Student: The target is an antibiotic biosynthesis monooxygenase from Chloroflexota.

Target sequence: MFVVCNRVSIHPDHAPQFEAMFMSRAHKVDQMPGFVSFQLLKPMKASDGYVVMVTWESKEHYHAWLKSESFHQGHSRTGSLPEGTMTSPQTIELYELLEHTRAEVS

Starting minibinder: SERERVLREIERLRRFYSMLTDLMGGQPPSADVPAEEAEQIKQAYGVDELMDHPSILRRRIDELEAEYRALQ

Here is the predicted structure of the unmutated complex.
């Protein structure tokens, strides 16, 4: 599996609005071939960032998603976040998932 | 001015980087990127390179920001 992490530093005064945006998000990515999961991680320390994490069955599925959306003209979302919401540039990290062990009762 | 030209380039690359990172996070873009700007950046860097190594844009933006701070 293939994991994409977008790390986003959010000013505390804007965190509720940022979180609400994800709770009301369109779930278009959820319908894509090879989509596995979407996870939003809230930092426990203010110095850490949020993580928007998307898991794909393969890198090829991730590429197909980007090609279906990323190179069209973008559209601003209604109710864009206030200026200064992000306190530093976003960081993208790409991972191959080597192990995923879940708890079991045997 | 050169300073203004560098700033406009920074803004152009920042808009595209923001769009790309939103999409990589499974989100619709929050920034409006004109189609001509997107096409120019895709041609300059390559689609596959941008998808696999988005840090190349982050690094270029950082270089231009340093250049901007050095100009009068």

All structures and binding effects here are computed, not measured.

Does the binder mutation T21N weaken or strengthen binding?

Tutor: It is predicted to weaken it. T21, in helix 1, hydrogen-bonds to the target's Q90 and, through its backbone, N6, while resting against Q90 and I92. The variant has no reliable pose. Asparagine may be too large and polar here. The starting design remains the baseline.

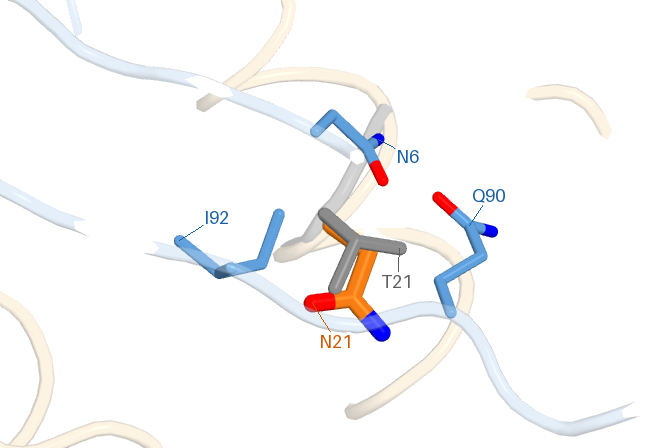
T21N near target N6, Q90 and I92, with the old side chain gray, the new one orange and target residues blue. These views use one predicted model apiece and draw its polar contacts as dashes; the discussion ignores those that don't recur across predictions.

Student: Tell me whether the M24F, A35L variant gains or loses affinity.

Tutor: It loses a great deal of predicted affinity. In helix 1, M24 lies against the target's Y62, L66 and I92, while A35 in helix 2 only grazes target Q73. No dependable pose emerges. Added bulk could be responsible at either position.

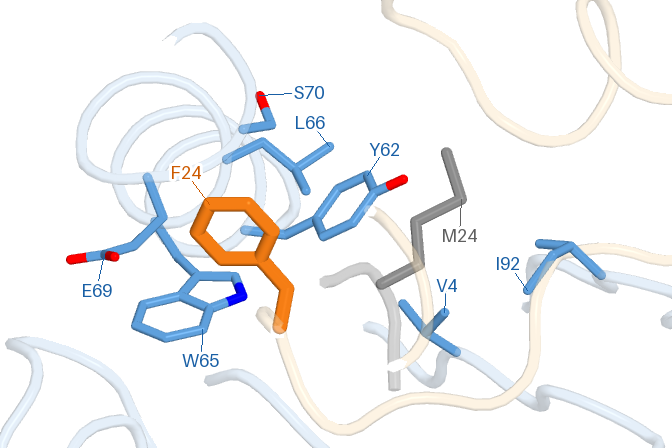
M24F, with the variant laid onto the earlier pose, near target Y62, L66 and I92.

Student: With V47M, is binding tightened or loosened?

Tutor: Tightened, the prediction says. In helix 3, valine touches the target's F71, whereas methionine reaches target L66; binder M24 also loses contact with target Y62. A longer, flexible side chain may fit this hydrophobic surface better. V47M joins the baseline.

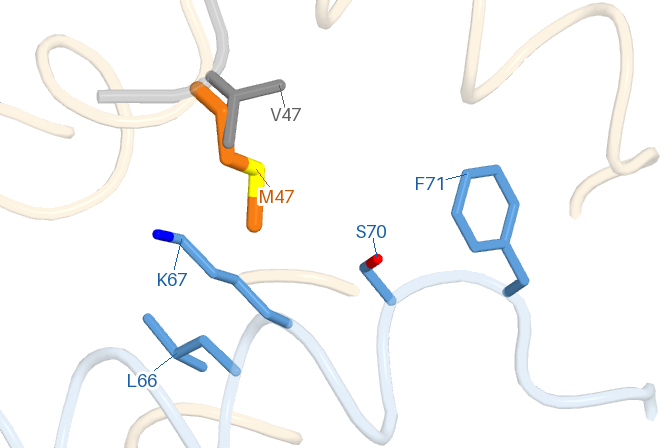
V47M near target L66 and F71.

Student: Is G25H likely to strengthen binding?

Tutor: No, it probably weakens it sharply. G25, in helix 1, skims the target's N6, F38, V52 and V54. Histidine hydrogen-bonds to target N6 and Q90 and contacts F22 and V52, but the binder's Y17–Q90 and T21–N6 hydrogen bonds disappear. A side chain here seems to displace its neighbours.

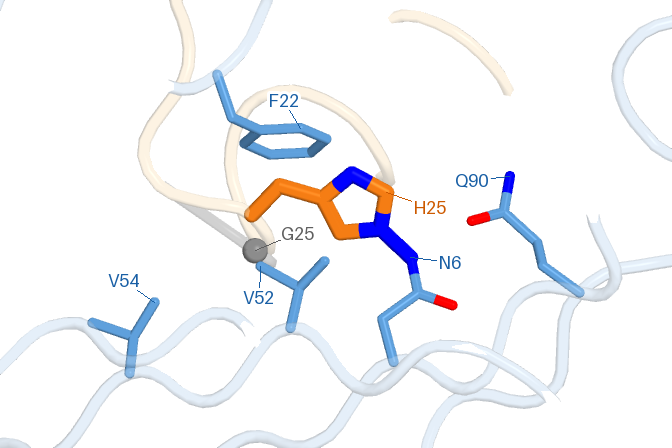
G25H near target N6, F22, V52 and Q90.

Student: Characterise the effect of M51A on binding.

Tutor: Very unfavourable: predicted binding suffers badly. M51, in helix 3, nestles against the target's H63, L66 and K67, and its backbone hydrogen-bonds to Y62. With alanine, the pose becomes uncertain, presumably because a methyl group cannot replace that packing.

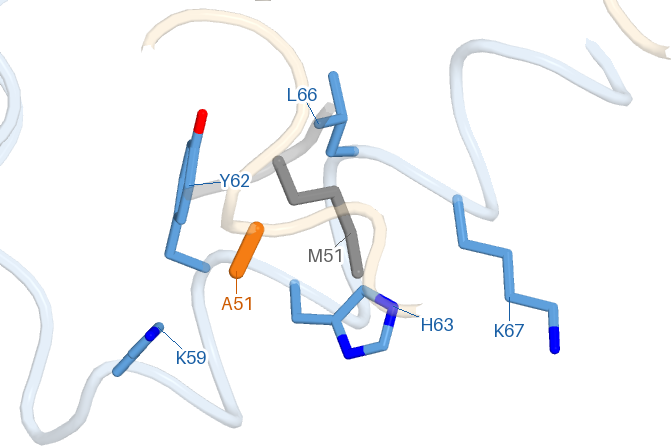
M51A near target Y62, H63, L66 and K67.

Student: Does M24I with P54D weaken or strengthen binding?

Tutor: It weakens it greatly in the prediction. Binder M24 touches the target's L66 and I92, and P54, in helix 4, also rests on I92. The variant cannot be placed reliably. A charge beside hydrophobic I92 could be costly, but so could isoleucine's different shape.

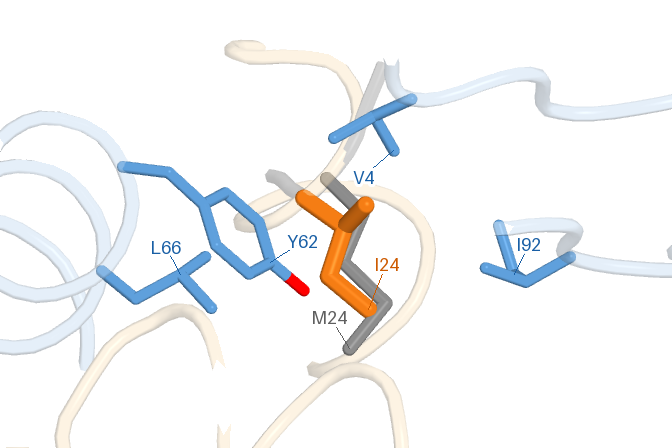
M24I, with the variant laid onto the earlier pose, near target L66 and I92.

Student: Tell me whether Q27F gains or loses affinity.

Tutor: Predicted affinity falls steeply. The loop residue Q27 leans on the target's F22. Phenylalanine also reaches target V8, F18, V52 and M86, but the pose shifts, and the Y17–Q90 and T21–N6 hydrogen bonds break. Accommodating the ring apparently costs more than it gives.

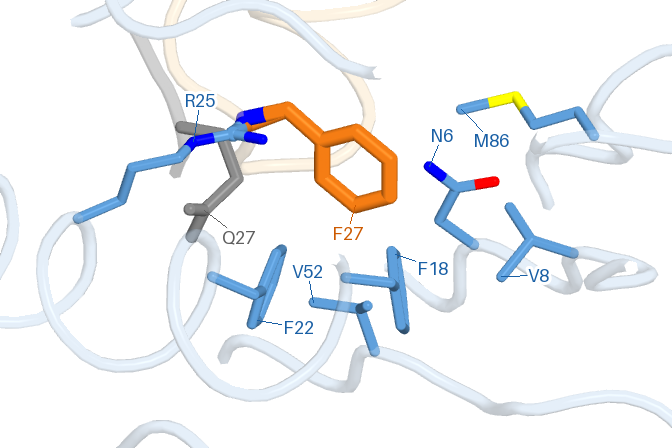
Q27F near target V8, F18, F22, V52 and M86.

Student: With L23F and A35G, is binding tightened or loosened?

Tutor: Loosened, by the look of the prediction. In helix 1, residue 23 keeps its backbone hydrogen bond to the target's W65 and trades packing against E69 for W65, L66, S70 and F71. Binder M47 loses target L66. Residue 35 has no lasting contact either way, though glycine may destabilise helix 2. Either mutation could be responsible.

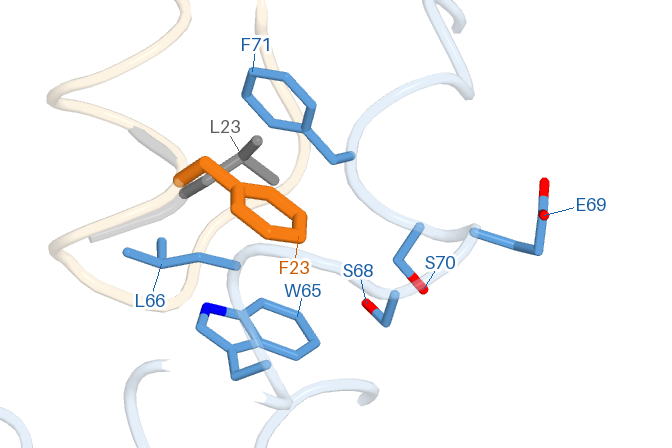
L23F near target W65, L66, E69, S70 and F71.

Student: Is E39M likely to strengthen binding?

Tutor: No, it is probably neutral. E39, in helix 2, only brushes the target's F71, and methionine makes no persistent contact, so there seems little to gain or lose. The baseline keeps glutamate.

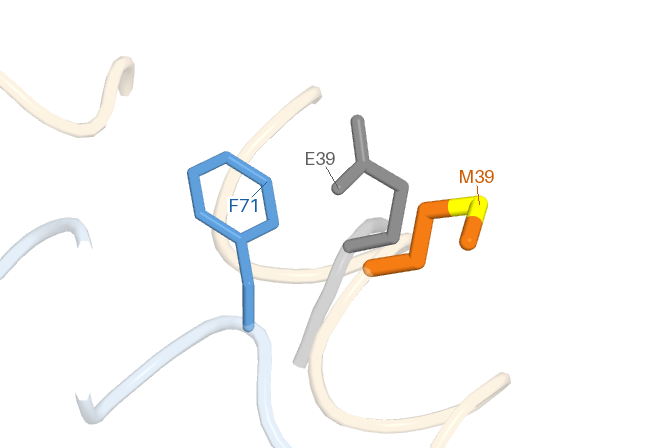
E39M near target F71.

Student: Characterise the effect of D22Y.

Tutor: Strongly unfavourable, as modelled. D22, in helix 1, sits just within reach of the target's N6 and Q90, and the tyrosine variant has no trustworthy pose. Such faint contacts don't explain the loss, though the ring may be hard to accommodate.

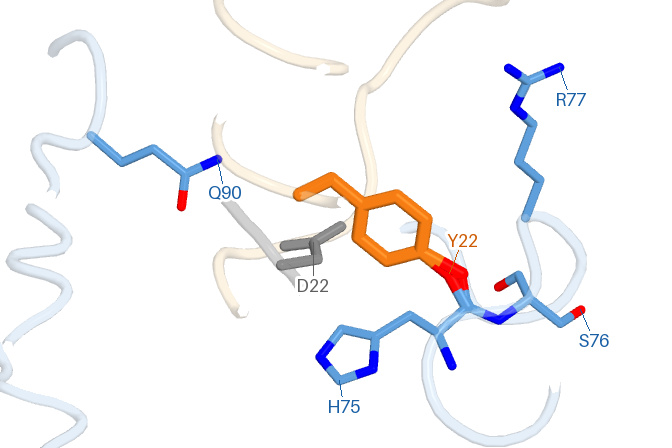
D22Y near target H75, S76, R77 and Q90.

Student: Does A31S weaken or strengthen binding?

Tutor: Neither; predicted binding is about steady. This loop residue grazes the target's S76 as alanine and R77 as serine. The hydroxyl apparently finds no useful partner, and A31 stays.

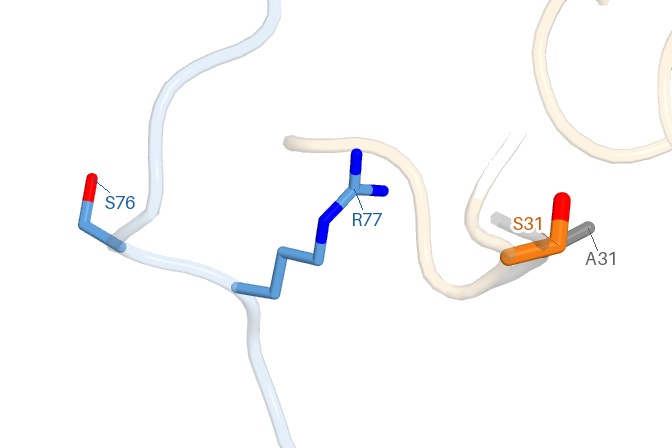
A31S near target S76 and R77.

Student: Tell me whether the S30Q, K42F variant gains or loses affinity.

Tutor: It gains predicted affinity. The loop residue S30 hardly meets the target's S76, whereas glutamine settles against target L81. In helix 2, K42 touches target F71, and phenylalanine covers S70 as well. Binder D22 gains a hydrogen bond to target Q90, though M47 loses L66. Longer reach and aromatic packing could each help. Both mutations enter the baseline, their contributions unresolved.

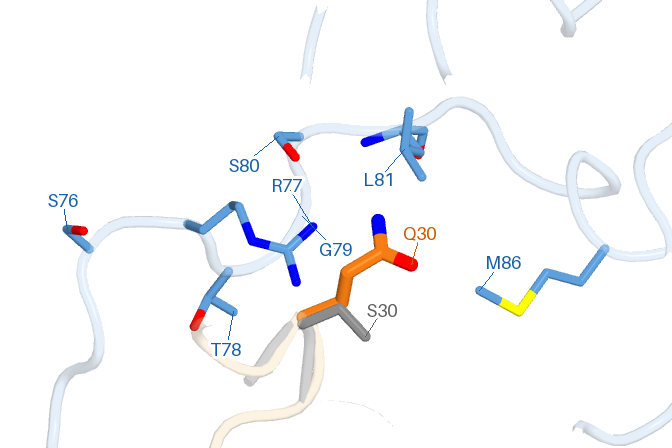
S30Q near target S76 and L81.

Student: With T21N on this baseline, is binding tightened or loosened?

Tutor: Greatly loosened, according to the prediction. Asparagine still touches the target's Q90, but loses threonine's hydrogen bonds to N6 and Q90 and its packing against I92. Binder Y17 and D22 also lose their hydrogen bonds to Q90. A poor fit here seems to unsettle the surrounding network.

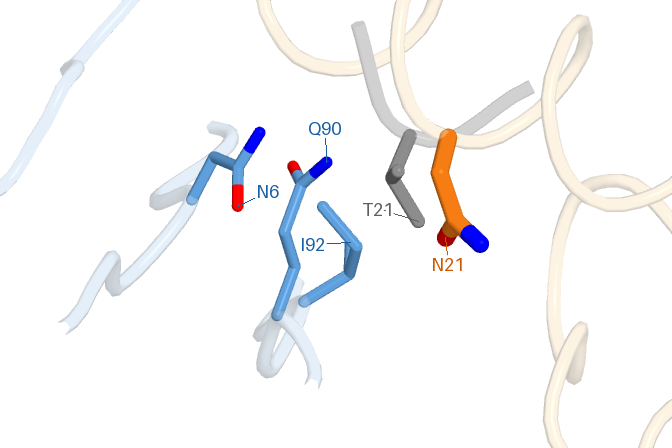
T21N near target N6, Q90 and I92.

Student: Is T21A with M24A likely to strengthen binding?

Tutor: Yes, likely. A21 gives up the hydrogen bond to the target's Q90, but keeps the backbone bond to N6 and the packing against Q90 and I92. A24 retains target I92 while releasing Y62 and L66. Binder Y17 gains contact with I92, though M51 loses its hydrogen bond to Y62. Smaller side chains may let helix 1 seat better, but neither mutation can be credited alone. Both join the baseline.

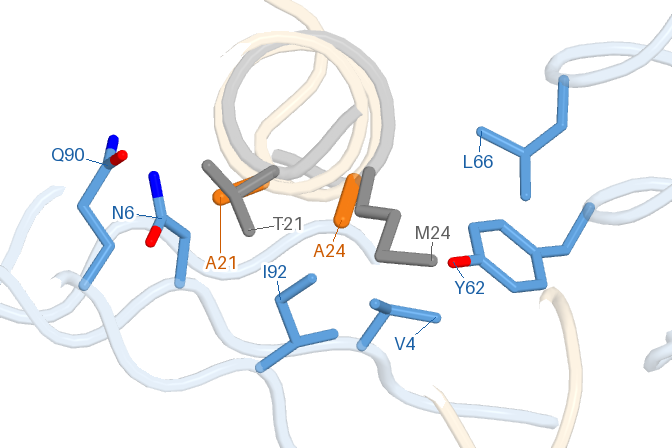
M24A and T21A near target N6, Y62, L66, Q90 and I92.

Student: Characterise the effect of P34R.

Tutor: Neutral: predicted binding is essentially unaltered. Neither proline nor arginine at this loop position stays in contact with the target, which probably explains the indifference. P34 is retained.

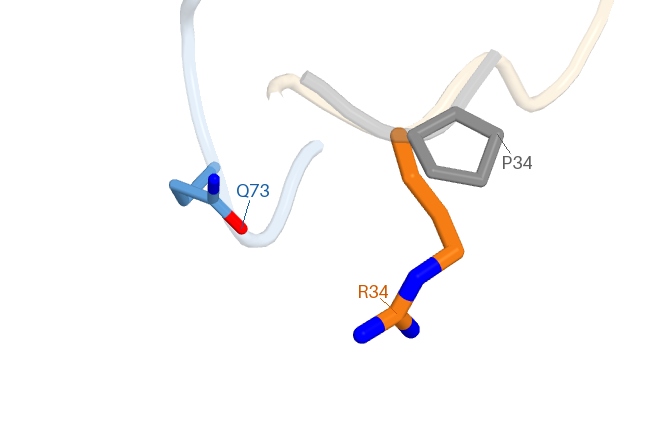
P34R near target Q73.

Student: Does A21I with V33T weaken or strengthen binding?

Tutor: It is expected to weaken it severely. I21 still touches the target's Q90 and I92, but the backbone bond to N6 is lost, as is binder Y17's hold on Q90 and I92. In the loop, V33 grazes target H72, while T33 makes a backbone hydrogen bond to Q73. Crowding at 21 would fit the asparagine results, although V33T may contribute.

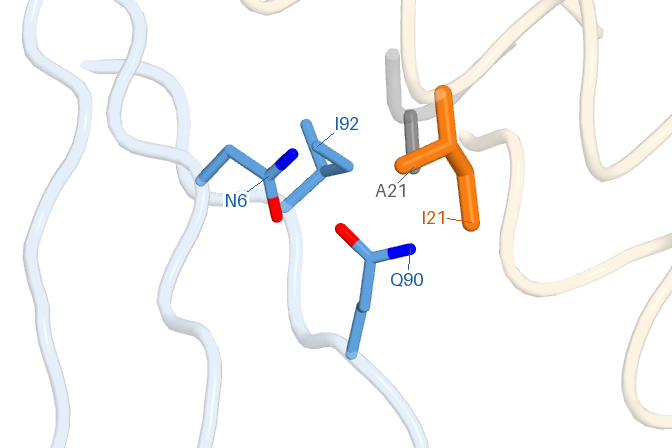
A21I near target N6, Q90 and I92.

Student: Which design comes out best overall?

Tutor: The baseline carrying T21A, M24A, S30Q, K42F and V47M. It is predicted to bind far better than the start, with a confidently modelled interface.

Final sequence: SERERVLREIERLRRFYSMLADLAGGQPPQADVPAEEAEQIFQAYGMDELMDHPSILRRRIDELEAEYRALQ

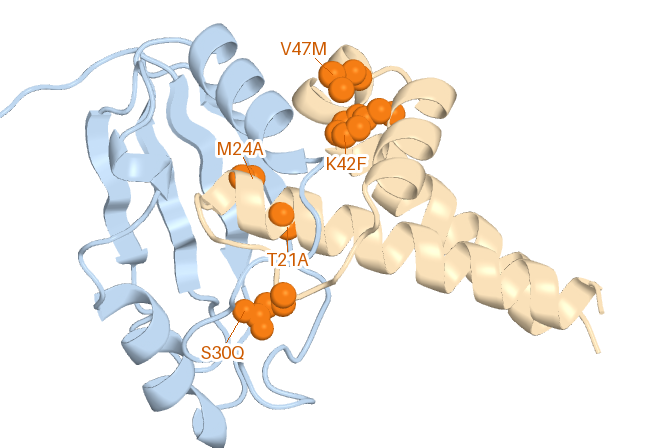
The final complex, with the target pale blue, the binder pale orange and side chains that differ from the start as orange spheres.

Student: What does this target want from a binder?

Tutor: The predictions favour helix 1 lying close against the target's N6, Q90 and I92. That means small binder residues at 21 and 25, with alanine at 24 also suiting when paired with A21. Binder Y17 and D22 supply hydrogen bonds to Q90, and the backbone of A21 supplies one to N6.

They also favour hydrophobic side chains along the target's stretch from H63 to F71: binder L20, L23, F42, M47 and M51, the last of which tolerates shortening to alanine poorly. Binder D52 pairs with target K59 and hydrogen-bonds to H63, P54 rests on I92, and Q30 reaches L81. Binder positions 31, 34 and 39 accept the substitutions tried with little effect.

The predictions argue against asparagine at 21 and rings at 22, 25 or 27. Extra contacts appear to be a poor trade when they cost the hydrogen bonds to the target's N6 and Q90.